Design review of a nanobody against a bacterial DUF5615 domain-containing protein

The starting design was a 121-residue nanobody that sat with all three of its CDR loops against a bacterial DUF5615 domain-containing protein. All structures and binding effects described here were computed, not measured.

Target sequence: MSLQFLIDENLSNQYCIQLLRRSPQLVVHAIGQEGVPGYGAPDPEILRWCEDNDFVLVTEDRRSMPGHLEAHLAAGGHVPGILTLRPWASMGEVIEELLLLADVAVPDDLRDQLVFIPV

Starting nanobody: EVQLVESGGGLVQPGGSLRLSCAASGFSLRLSYMSWVRQAPGKGLEWVATIIQLRDKIDYVDSVKGRFTISRDNAKKSLYLQMNSLRAEDTAVYYCAKESSRSPDPNSFYRGQGTLVTVSS

Predicted structure:
């Protein structure tokens, strides 16, 4: 079972485009697309959606997302994983990392984890 | 819950060898940025070695290059530090360390209780 990625609204639309160009079978969606949370959705709502739908969240939110994850877990929730971009990460580096994770990671690798990428 | 438990420390003569182990739970070892750090008596923390499995990248502080080897066993959820040609200046409490989920700051990390290595004749 391959990882599925939800791209946060603040990231370039090129992430989905480039990921699908390189791996057409990858399941990747962006905030604001049909069937996913809309623009401006609060982080707790996004985490619940990711749990219910088995998506790994990809975000730039280094400041508040750790606290949101902690609260989500304390409330008995779980997440398939959260990948948070390091401040200096280029789009190319992040795309390569996501493709590598999609190729080599299993769901338990990221379960209930927030991981800064590139690793 | 992230848990790290170091073991394998002890008293060893200069030139000797020792293998440290770190039992890890609550996270994926194979996707984690893992390090060994040490603290000599009365000193601050010193970084020793890092392993990033995803990138096949291993780095060491210059003072241990060629003598220490970091490795991991994903099935046993364990991180290792093989220490050869030990010197008195290697005397320290050794900790395995995992990057915190709350910050990429290298001073913000999880670690265990540590294991004491004493190198003395």

Numbering is sequential along each chain and follows no antibody scheme. In CDR1, the G26 backbone hydrogen-bonded to target Q113, S28 and R30 engaged target D109, and L31 lay against target L101, D109 and L110. In CDR2, I52 and L54 met the target's terminal V119, L54 also covered target L100 and L101, and R55 formed a salt bridge with target E97. In CDR3, E99 and R102 paired with target R86 and E70, while S101 and P104 rested on target L114 and F116, respectively. Each trial made substitutions in the best nanobody so far, called the template, and was judged against it.

Trial 1 changed L to V at position 31, and predicted affinity was much higher. Valine kept the contacts with target L101, D109 and L110, although R30 lost a hydrogen bond to the backbone of target V104 and L54 left target V119. The contacts alone do not explain the gain, but the shorter side chain may fit this largely hydrophobic spot with less strain. The variant became the template.

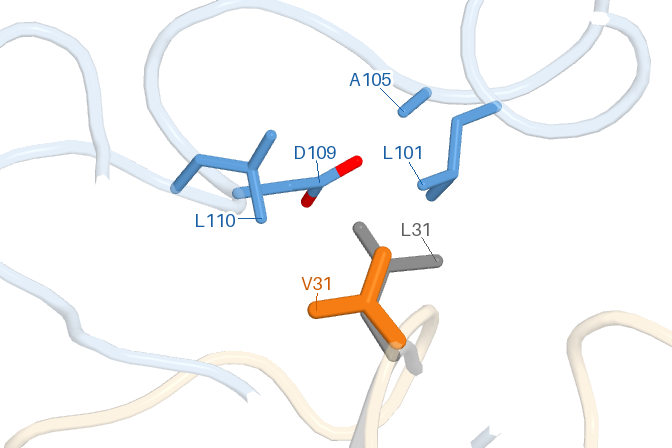
L to V at position 31, with the old side chain in gray, the new one in orange, and target L101, A105, D109 and L110 in blue. Each close-up shows one of several predicted models, with close polar atoms joined by dashes; the text follows the consensus of the predictions, so the two can differ.

In trial 2, S to N at position 101 was computed to be neutral. Asparagine lay on target L114 as serine had, and its amide found no new partner. The template kept serine.

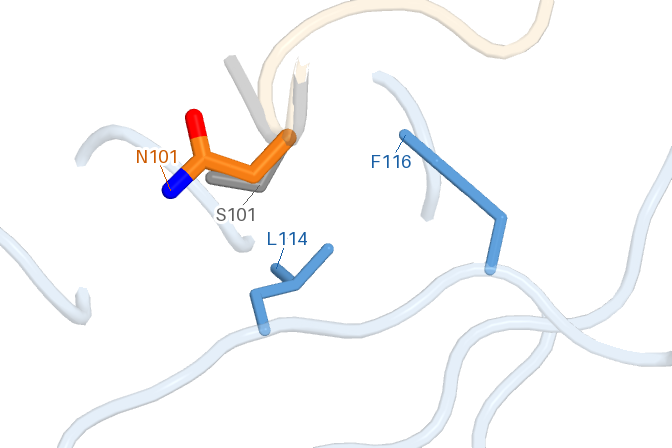
S to N at position 101, beside target L114 and F116.

Trial 3, S to T at position 101, left predicted affinity about the same. Threonine stayed on target L114, hydrogen-bonded to its backbone and reached target F116. These added contacts brought no clear benefit, and the substitution was not kept.

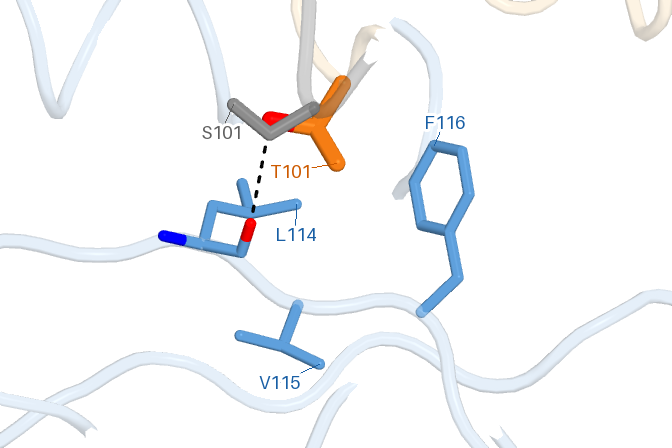
S to T at position 101, with target L114, V115 and F116.

Trial 4 combined R to G at position 102 with S to G at position 103, and predicted affinity was lower. The salt bridge to target E70 disappeared, and both glycines only grazed target F116, as S103 had. The lost charge pair or a more flexible CDR3 could be responsible, but the two substitutions were not separated.

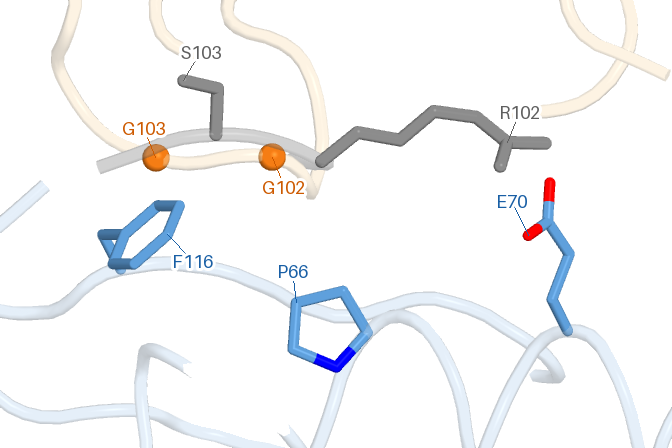
R to G at position 102 and S to G at position 103, near target P66, E70 and F116.

With G to N at position 26, trial 5 made no appreciable difference to predicted affinity. The hydrogen bond to target Q113 came from the nanobody's backbone and survived the addition of a side chain. Glycine stayed in the template.

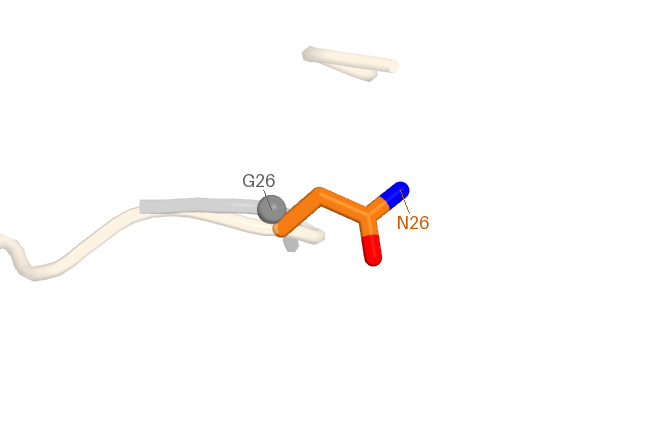
G to N at position 26, with no target residue close enough to be drawn.

Trial 6 changed V to W at position 31 and was computed to be strongly unfavorable. Valine had nestled against target L101, D109 and L110, whereas the tryptophan variant could not be placed reliably on the target. Since valine also outperformed leucine, the likely reading is that this site has little room for bulk.

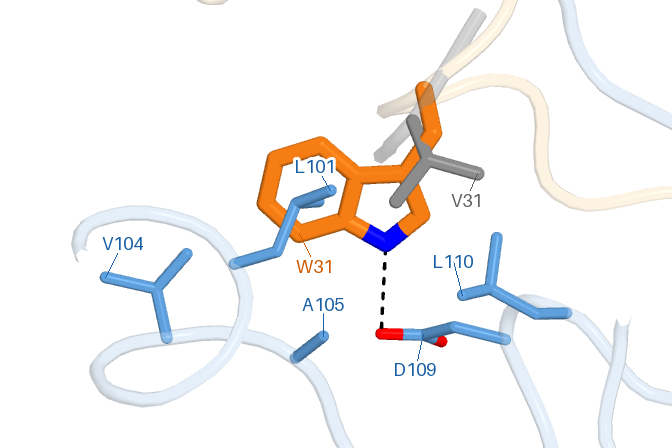
V to W at position 31, with target L101, V104, A105, D109 and L110.

Trial 7 paired R to Y at position 30 with Y to W at position 33, giving lower predicted affinity. Y30 lay against target V104 and D109 but could not replace arginine's salt bridge to D109. Position 33 moved from target V119 to target R86, and G26 lost its hydrogen bond to target Q113. The missing polar contacts are a plausible cause, though neither substitution can be blamed alone.

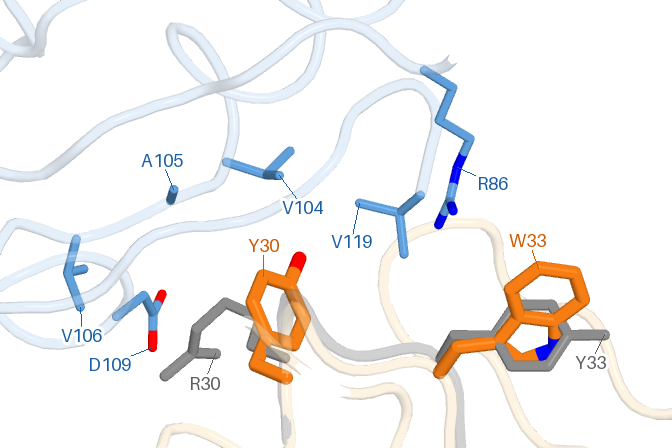
R to Y at position 30 and Y to W at position 33, with target R86, V104, D109 and V119.

In trial 8, V to D at position 31 and Y to F at position 33 together made predicted affinity much lower. The old residues had touched the target's L101, D109 and L110 patch and its V119, respectively, but no dependable binding geometry emerged for the variant. An aspartate among leucines and next to target D109 would be expected to pay for both desolvation and charge repulsion. The phenylalanine's share is unknown.

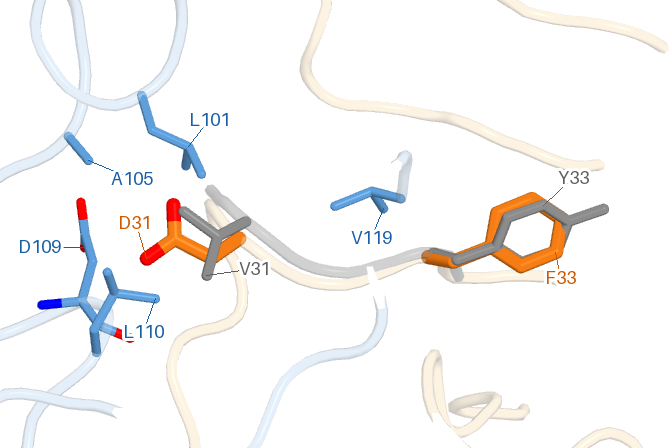
V to D at position 31 and Y to F at position 33, laid onto the template's pose beside target L101, D109, L110 and V119.

Trial 9 made two CDR2 substitutions, L to Y at position 54 and R to K at position 55, and was computed to be unfavorable. Tyrosine kept the contacts with target L100 and L101, reached target V104 and hydrogen-bonded to target E97. Lysine preserved the salt bridge to E97 and the hydrogen bond to the backbone of target V119, and also touched target L100. The richer contacts do not account for the decline.

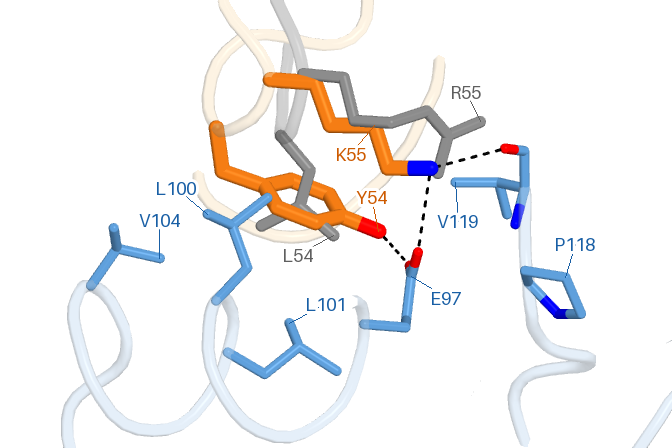
L to Y at position 54 and R to K at position 55, with target E97, L100, L101, V104 and V119.

For trial 10, G to I at position 26 was combined with R to N at position 102, and predicted affinity fell sharply. These positions had held target Q113 and E70, and the variant's placement was too uncertain to assign new contacts. Asparagine cannot form the salt bridge, which echoes trial 4, but a branched isoleucine might also have strained the start of CDR1.

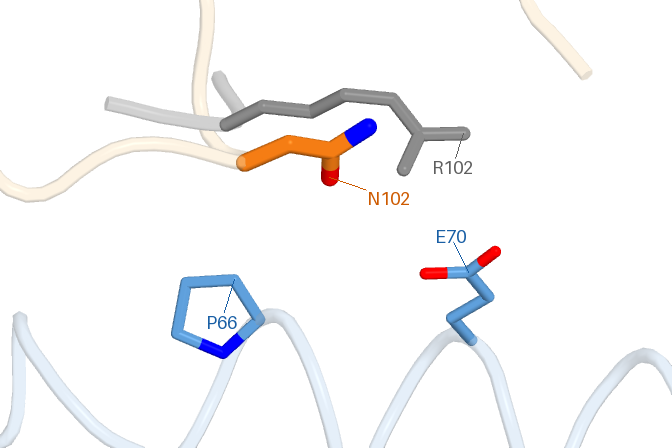
R to N at position 102, near target P66 and E70.

Trial 11, S to Y at position 32, was computed to be highly unfavorable. Serine had only brushed target V119, while tyrosine hydrogen-bonded to target Q113 and the L114 backbone and leaned on target V115. Meanwhile, L54 came away from target L100 and L101, and S101 from target L114. The large ring seems to have won its own contacts by displacing hydrophobic packing elsewhere.

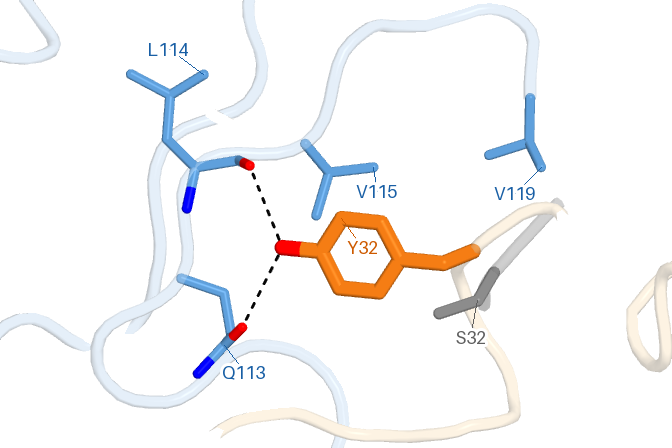
S to Y at position 32, with target Q113, L114, V115 and V119.

Trial 12 changed Y to R at position 33, and predicted affinity was higher. Arginine remained against target V119 and added a hydrogen bond to its backbone. Because V119 ends the modelled chain, a positive side chain may also suit its terminal carboxylate, apparently enough to offset the like charge of nearby target R86. R33 joined V31 in the template.

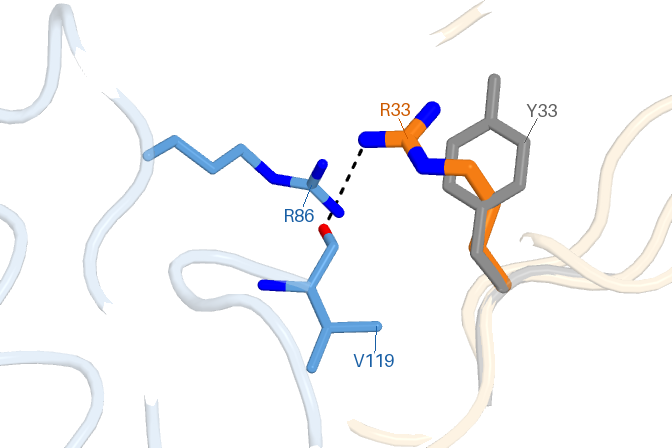
Y to R at position 33, beside target R86 and V119.

Trial 13 repeated S to N at position 101 on the new template, and predicted affinity was again essentially unchanged. Either side chain rested on target L114. Nanobody L54 regained contact with target V119 to no evident effect, and serine was retained.

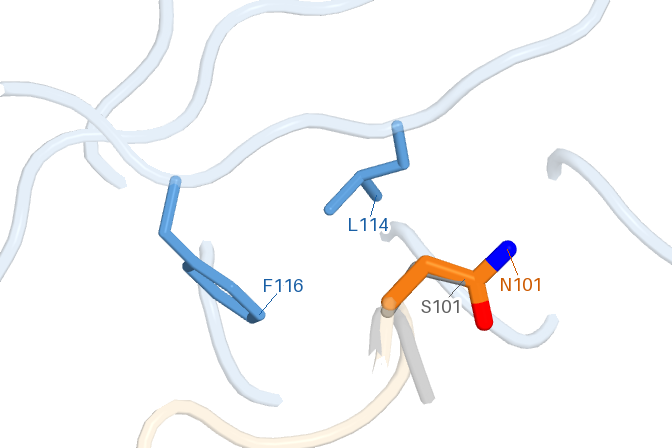
S to N at position 101, shown with target L114 and F116.

In trial 14, G to H at position 26 was computed to be neutral. Histidine made only glancing contact with target Q113, and the backbone hydrogen bond was lost, which suggests that this bond contributes little. The template did not change.

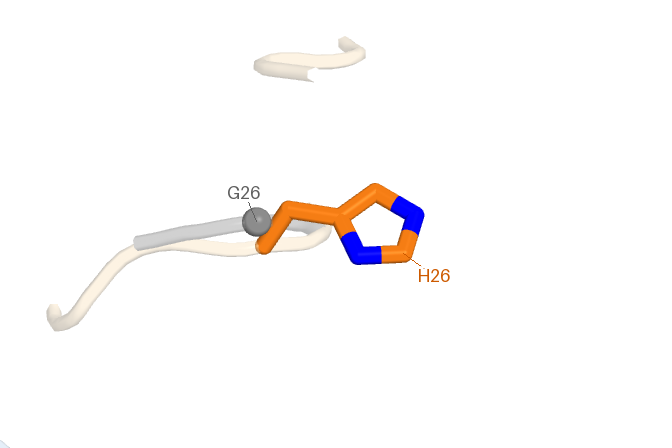
G to H at position 26, with no target residue near enough to show.

Trial 15 changed I to W at position 52 and gave much lower predicted affinity. Tryptophan stayed on target V119 and hydrogen-bonded to its backbone, but R33 lost its own bond there. V31 also separated from target L110, and L54 from target L101. The bulky indole probably shifted the interface, at a cost that new contacts from R30 and P104 did not repay.

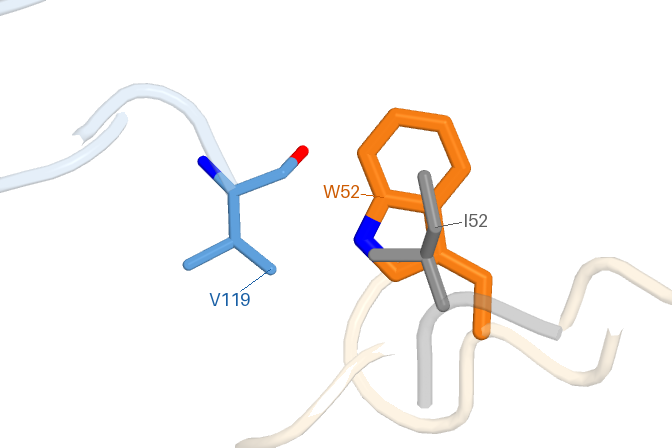
I to W at position 52, next to target V119.

Trial 16, S to G at position 28, left predicted affinity about where it was. Serine's hydrogen bond and packing with target D109 gave way to a bond between the two backbones, and F27 gained contact with target Q113. The exchange may have been roughly even, and it was not carried forward.

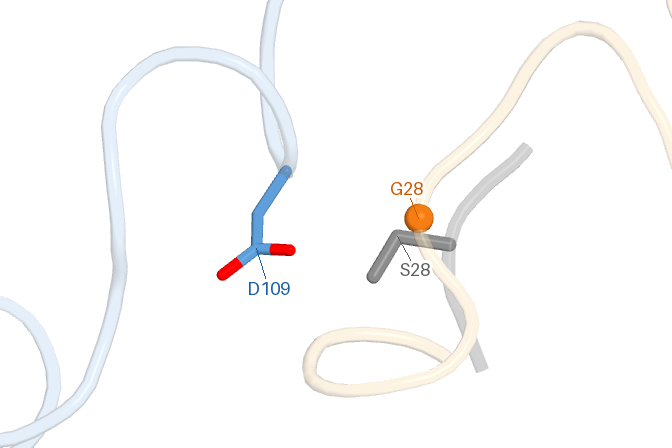
S to G at position 28, next to target D109.

Trial 17 combined N to G at position 107 with S to D at position 108 and was computed to be favorable. Neither CDR3 position touched the target consistently before or after, so direct contacts offer no explanation. An effect on loop shape or overall charge is possible, and neither substitution can be credited alone. Both entered the template.

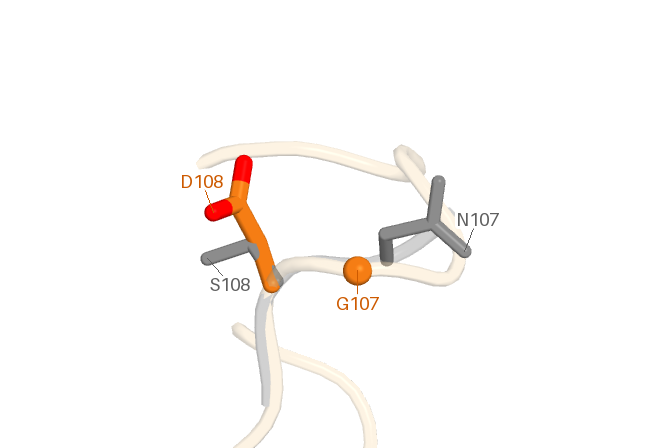
N to G at position 107 and S to D at position 108, with no target residue close enough to be drawn.

In trial 18, I to L at position 52 lowered predicted affinity. Leucine still lay on target V119, and R30, R55 and P104 gained contacts with target V104, L100 and P87, respectively, so no lost contact explains the result. Taken with the tryptophan variant, it suggests that isoleucine's particular shape matters here.

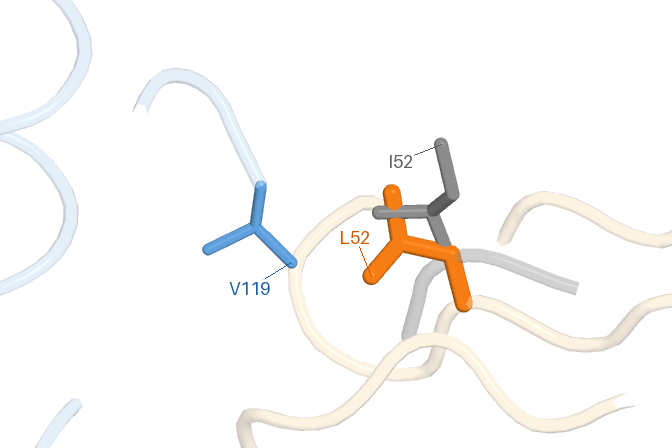
I to L at position 52, beside target V119.

Trial 19 changed L to V at position 54, with no clear change in predicted affinity. In this template, leucine reached target E97, L100, L101, V104 and V119, whereas valine touched only L100 and L101. Those target leucines may therefore be the partners that matter most. L54 was kept.

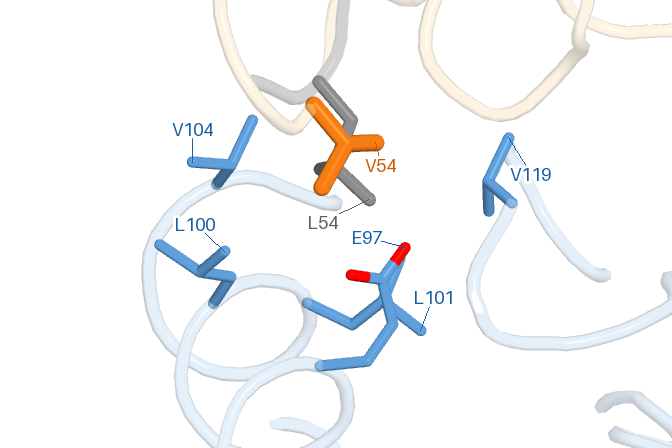
L to V at position 54, with target E97, L100, L101, V104 and V119.

The best design overall was the template from trial 17. It carried L to V at position 31, Y to R at position 33, N to G at position 107 and S to D at position 108. Its predicted affinity was much higher than that of the starting design, and its interface was modelled with confidence.

Final nanobody: EVQLVESGGGLVQPGGSLRLSCAASGFSLRVSRMSWVRQAPGKGLEWVATIIQLRDKIDYVDSVKGRFTISRDNAKKSLYLQMNSLRAEDTAVYYCAKESSRSPDPGDFYRGQGTLVTVSS

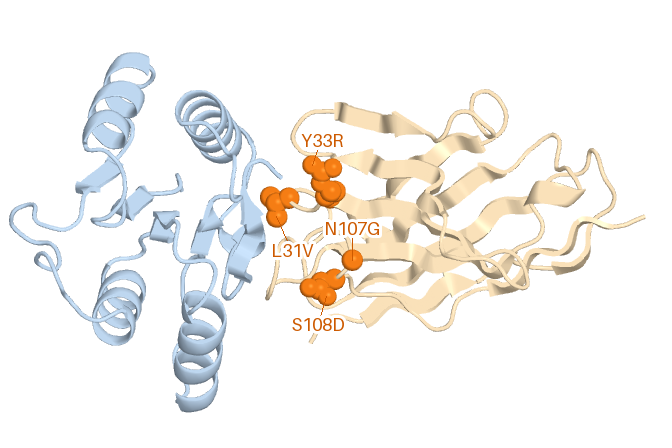
The whole final complex, with the target in pale blue, the nanobody in pale orange and the side chains that differ from the start as orange spheres.

Against this target, the predictions favor compact aliphatic side chains on the hydrophobic surface formed by its L100, L101, L110 and V119. On the nanobody, that means valine at position 31, isoleucine at 52, and leucine or valine at 54. They also favor arginine at 33, bonded to the backbone of target V119, although this preference might change if the natural protein continues beyond that residue.

Around this core, the best model paired nanobody R30, R55, E99 and R102 with target D109, E97, R86 and E70, respectively. These charges appear worth preserving, with the caveat that the three arginines were replaced only in double substitutions and E99 was never varied. Positions 26, 28 and 101 tolerated the single substitutions tried, and G107 with D108 was favored as a pair despite making no steady contact.

The predictions argue against large aromatic residues at positions 31, 32 and 52, and probably against an acid at 31. Extra contacts were a poor guide to predicted affinity, especially when they came at the expense of packing on the target's leucines.